# Nanobody mutations at the interface with a molybdopterin synthase subunit

The target was the molybdopterin synthase sulfur carrier subunit from Pseudomonadota.

Target sequence: MITVLYFARLKESLNYSTEEIDLPADVNTIALLKLHLAKRGEAWANLFNGQQTIRAAINHALVENNAAIKNGDEVAFFPPVTGG

Starting nanobody, numbered sequentially along the chain: EVQLVESGGGLVQPGGSLTLSCAASGFTDSINNMAWYRQAPGKKRELVAGITRGGSTDYMDSVKGRFTISRDNAKNSVYLQMNSLRAEDTAVYYCATSSDDGVRALLYPAMFNLWGQGTLVTVSS

Every structure and binding effect described here was computed, not measured.

## CDR3 beside target F7 and H60

The first trial changed R to G at position 104 in the binder's CDR3 loop, which was expected to hurt. R104 had rested against target L5 and F7 and formed a salt bridge with target E74. Glycine offered neither a charge nor a side chain to pack, a likely reason why the variant had no reliable placement. The starting design remained the current lead.

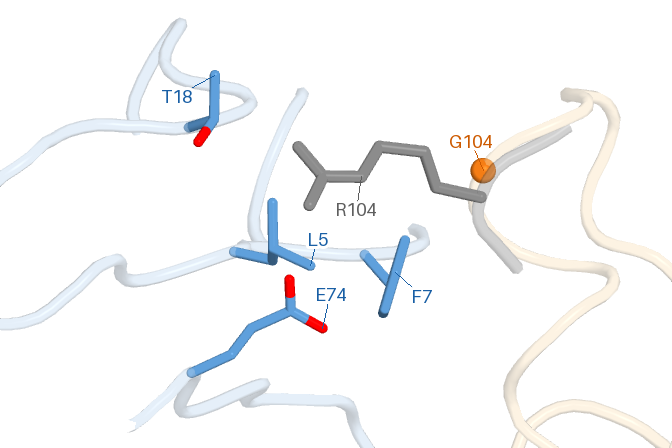
R to G at binder position 104, with the old side chain in gray, the new residue in orange and target L5, F7, T18 and E74 in blue. These views use one predicted model apiece and draw its polar contacts as dashes; the text goes by what most predictions agree on, which may be fewer bonds.

Changing A to M at position 105 left predicted affinity about the same, and the mutation was not kept. Methionine touched target F7, as alanine had, and its extra length found no new partner. Elsewhere, binder D100 lost its hydrogen bond to the backbone of target A8.

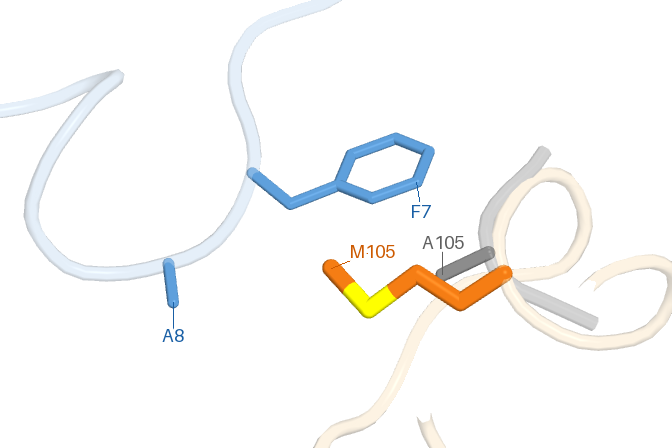
A to M at binder position 105, beside target F7 and A8.

The next mutation, L to D at position 107, was expected to reduce affinity. Leucine had leaned on target H60, whereas the aspartate variant gave no dependable complex. A short, charged side chain was probably a poor substitute for nonpolar contact with the histidine ring.

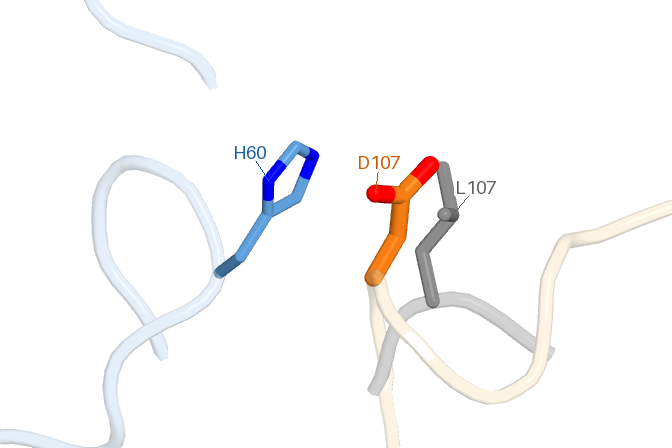
L to D at binder position 107, with target H60.

L to Y at position 107 was also expected to hurt. Leucine's contact with target H60 gave way to an uncertain binding arrangement. Tyrosine can stack with histidine, but its large, rigid ring may not have fitted here.

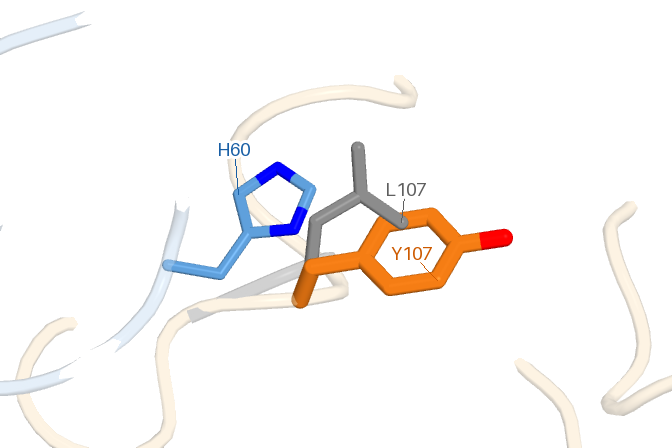
L to Y at binder position 107, next to target H60.

## The target strands carrying F7, E74 and F78

With M to G at position 111, little change in affinity was expected. Methionine had lain against target F7 and F78, which glycine only grazed, and binder N113 lost contact with target V81. However, binder D100, Y108 and A110 gained contacts with target F7, F78 and L62, respectively, perhaps offsetting the loss. The current lead kept M111.

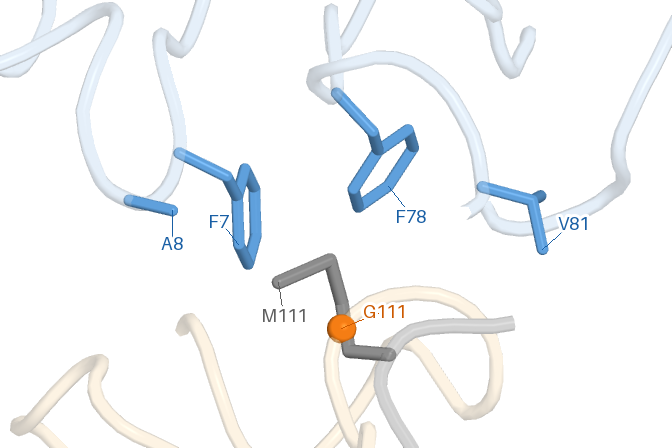
M to G at binder position 111, with target F7, A8, F78 and V81.

Y to P at position 108 was expected to reduce affinity. Tyrosine had spread across target L5, F7, A57, H60 and A76 while hydrogen bonding to E74. The proline variant could not be placed with confidence. Proline lacks the aromatic ring and hydroxyl and also constrains the backbone, so both lost contacts and an altered loop could have contributed.

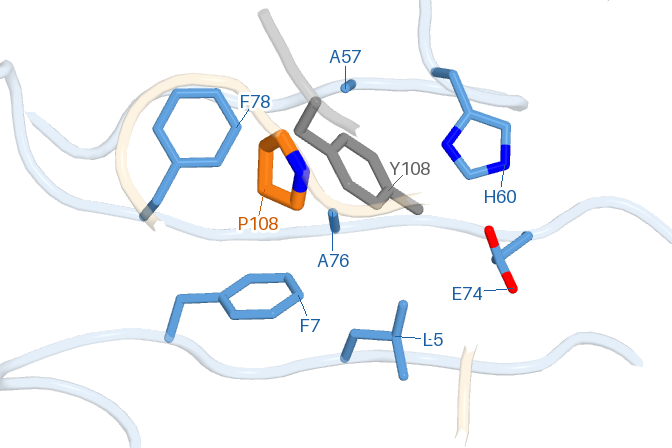
Y to P at binder position 108, among target L5, F7, A57, H60, E74, A76 and F78.

Another trial changed Y to K at position 108, and this too was expected to hurt. Lysine might in principle have paired with target E74, tyrosine's hydrogen-bond partner, but no convincing complex emerged. A flexible, charged chain probably could not cover the largely nonpolar patch beneath the ring.

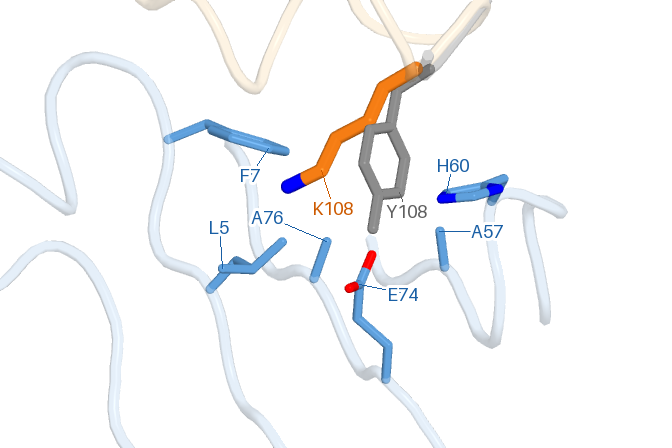
Y to K at binder position 108, overlaid on the earlier design's pose with target L5, F7, A57, H60, E74 and A76.

Reduced affinity was likewise expected from Y to R at position 108. Tyrosine's broad contact was replaced by no trustworthy binding mode. Arginine has a flat end that donates hydrogen bonds, so the result suggested that the site also needed an uncharged ring.

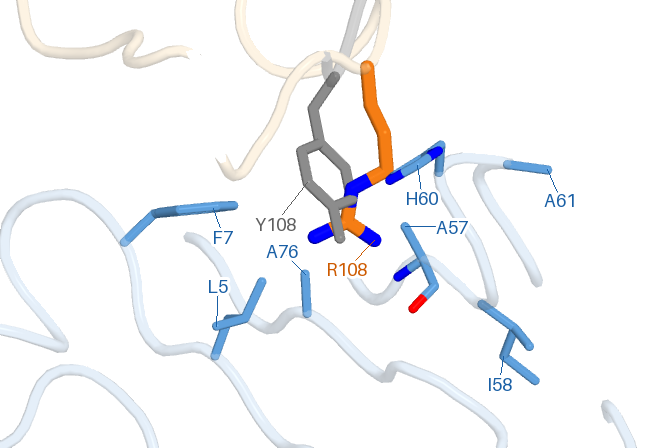
Y to R at binder position 108, laid onto the earlier design's pose near target L5, F7, A57, H60 and A76.

Reversing a charge, R to E at position 104 was expected to hurt. Where arginine had paired with target E74 and covered L5 and F7, the glutamate variant had no well-defined position. Repulsion from E74 was plausible, although the glycine result suggested that simply losing arginine was enough. The current lead was still the starting design.

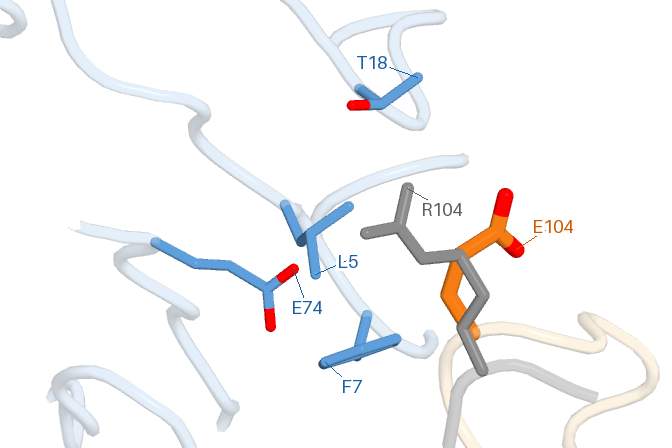
R to E at binder position 104, with target L5, F7, T18 and E74.

## The target loops around A8, V81 and H60

D to F at position 100 was expected to enhance affinity, and this variant became the current lead. Aspartate had offered only a hydrogen bond to the backbone of target A8. Phenylalanine instead nestled among target F7, A8, F78, P79 and V81, and burying that hydrophobic surface probably outweighed the lost bond. Binder A110 also gained contact with target L62, while binder Y108 lost contact with target L5.

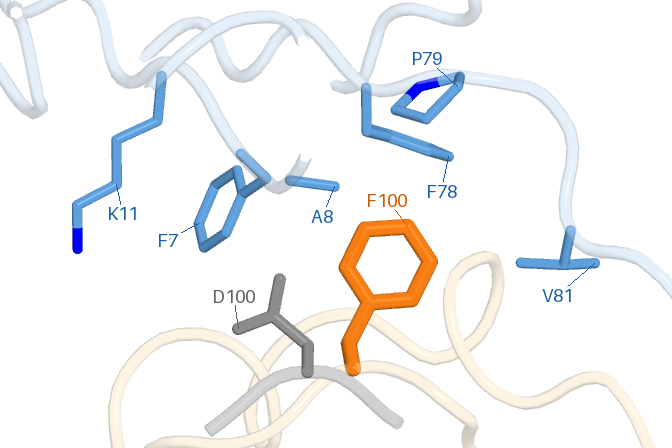
D to F at binder position 100, with target F7, A8, K11, F78, P79 and V81.

On that background, L to V at position 107 was expected to help, so it joined F100 in the current lead. Both side chains touched target H60, and the contacts alone did not explain the gain. Taken with the aspartate and tyrosine trials, it suggested a preference for a compact, nonpolar residue.

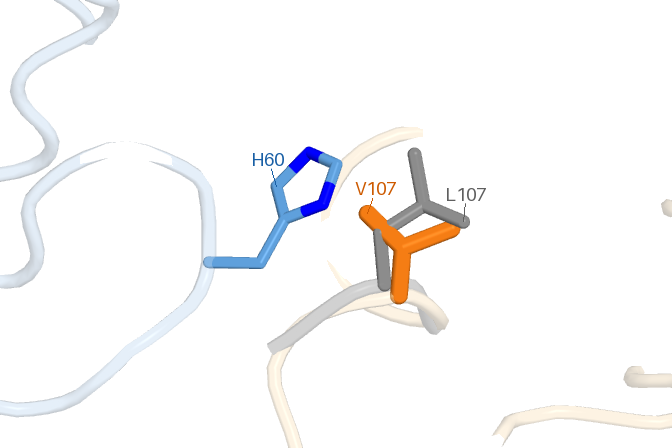
L to V at binder position 107, beside target H60.

## The F7 surface and the target's C-terminal tail

Y to K at position 108, now made alongside F100 and V107, was expected to reduce affinity sharply. Tyrosine had still covered target F7, A57, H60 and A76 and bonded to E74, and lysine again left the complex unresolved. The gains elsewhere in the loop apparently could not stand in for this ring.

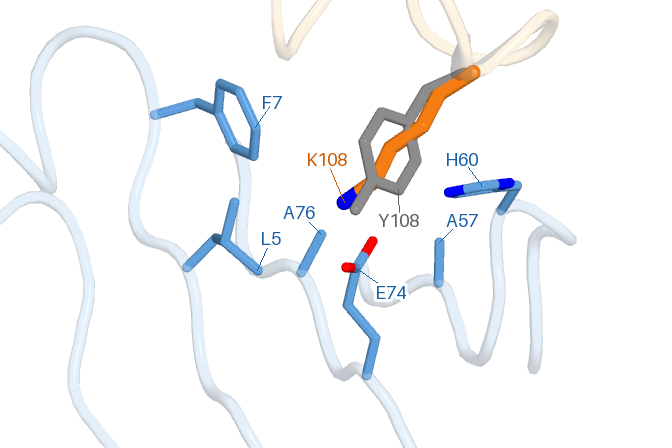
Y to K at binder position 108, superimposed on the earlier design's pose with target L5, F7, A57, H60, E74 and A76.

R to W at position 104 was expected to hurt badly. In the current lead, arginine touched target L5 and F7 but no longer showed the salt bridge to E74. Tryptophan might have seemed suited to those hydrophobic neighbors, yet it yielded no reliable fit. Arginine's reach, flexibility or positive charge may therefore have mattered beyond that one salt bridge.

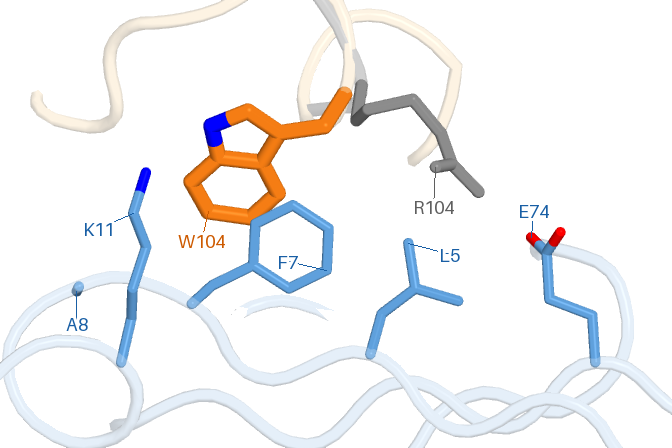
R to W at binder position 104, near target L5, F7, A8, K11 and E74.

The mutation N to R at position 113 was expected to make little difference and was not carried forward. Asparagine by then touched target V81 and T82 and hydrogen bonded to the T82 backbone. Arginine kept these interactions and added packing and a backbone hydrogen bond at target G83. Holding a long side chain against a probably mobile tail may have cost as much as it gained.

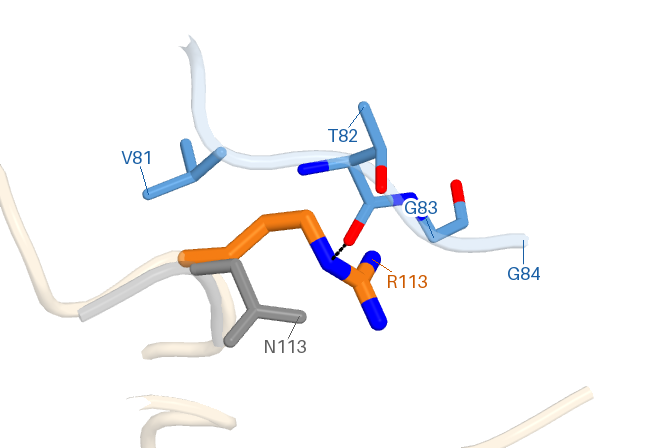
N to R at binder position 113, along target V81, T82, G83 and G84.

A large drop in affinity was expected from M to R at position 111. Methionine had sat against target F7 and F78, and with arginine the binder had no credible placement. Glycine had been tolerated, albeit in the starting design, so the likelier problem was a bulky, charged group in a hydrophobic site, more than the loss of methionine itself.

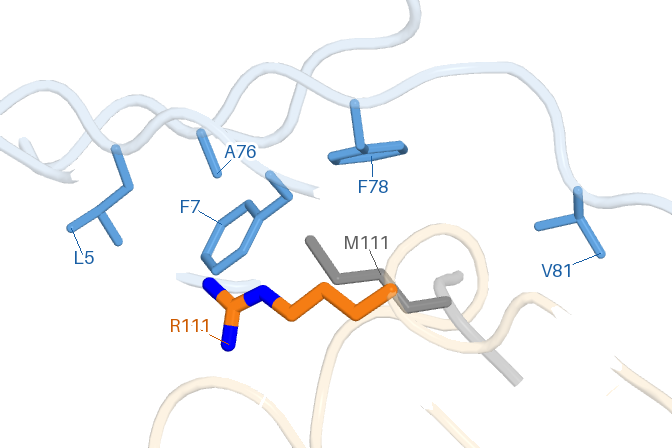
M to R at binder position 111, with target L5, F7, A76, F78 and V81.

## Around target F7 and K11

A to F at position 105 was expected to hurt substantially, leaving the current lead unchanged. Alanine had fitted against target F7, but the phenylalanine variant produced no clear complex. Flexible methionine had been accommodated earlier, which suggested that a rigid ring was less able to turn away from a clash.

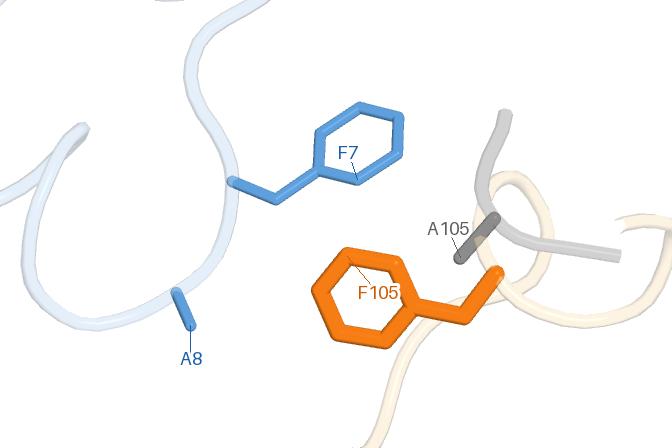
A to F at binder position 105, beside target F7 and A8.

G to D at position 102 was expected to enhance affinity greatly and entered the current lead. Glycine had made no consistent contact, whereas aspartate met target F7 and formed a salt bridge with K11 on a target helix. Binder S99 gained a hydrogen bond to target T82. Binder R104 left target L5, bonded to the backbone of target Y6 and came close to the like-charged K11. The new salt bridge probably drove much of the gain, and the acid may also have eased repulsion between those positive side chains.

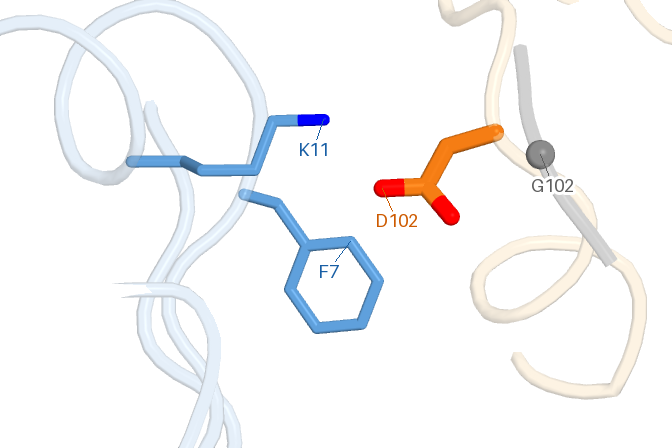
G to D at binder position 102, with target F7 and K11.

## The whole interface

The best design combined D to F at position 100, G to D at position 102 and L to V at position 107. It had a confidently modelled interface and was predicted to bind far better than the start.

Final sequence: EVQLVESGGGLVQPGGSLTLSCAASGFTDSINNMAWYRQAPGKKRELVAGITRGGSTDYMDSVKGRFTISRDNAKNSVYLQMNSLRAEDTAVYYCATSSFDDVRALVYPAMFNLWGQGTLVTVSS

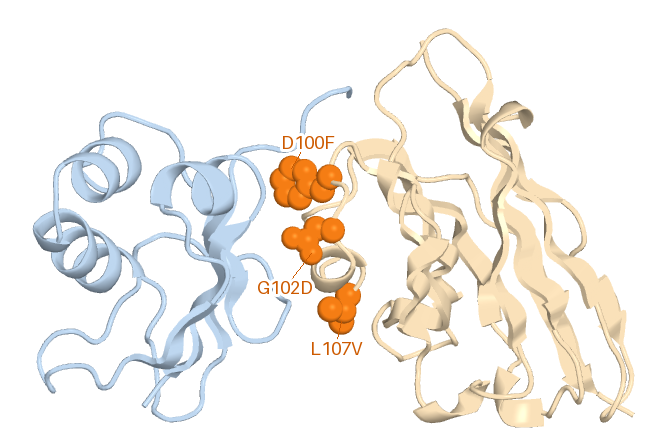
The final complex, with the target in pale blue, the binder in pale orange and the side chains that differ from the start as orange spheres.

The predictions favored a CDR3 that covered the hydrophobic surface around target F7 and F78. That meant aromatic residues at binder positions 100 and 108, with F100 against target A8, F78, P79 and V81, and Y108 across target F7, A57, H60 and A76 while bonding to E74. Small nonpolar residues suited binder positions 105 and 107, and binder A110 and M111 completed the packing, although glycine was tolerated at 111 in the starting design.

Around that core, the predictions favored an acid at binder position 102 facing target K11, and arginine at 104, which in the final model bonded to the backbones of target Y6 and S17. Binder S99 and N113 supplied hydrogen bonds to the target's tail, with no clear benefit from a longer side chain at 113. The changes predicted to be worth avoiding were replacing binder R104 or Y108, putting aspartate at 107 or arginine at 111, and placing large rings at 105 or 107.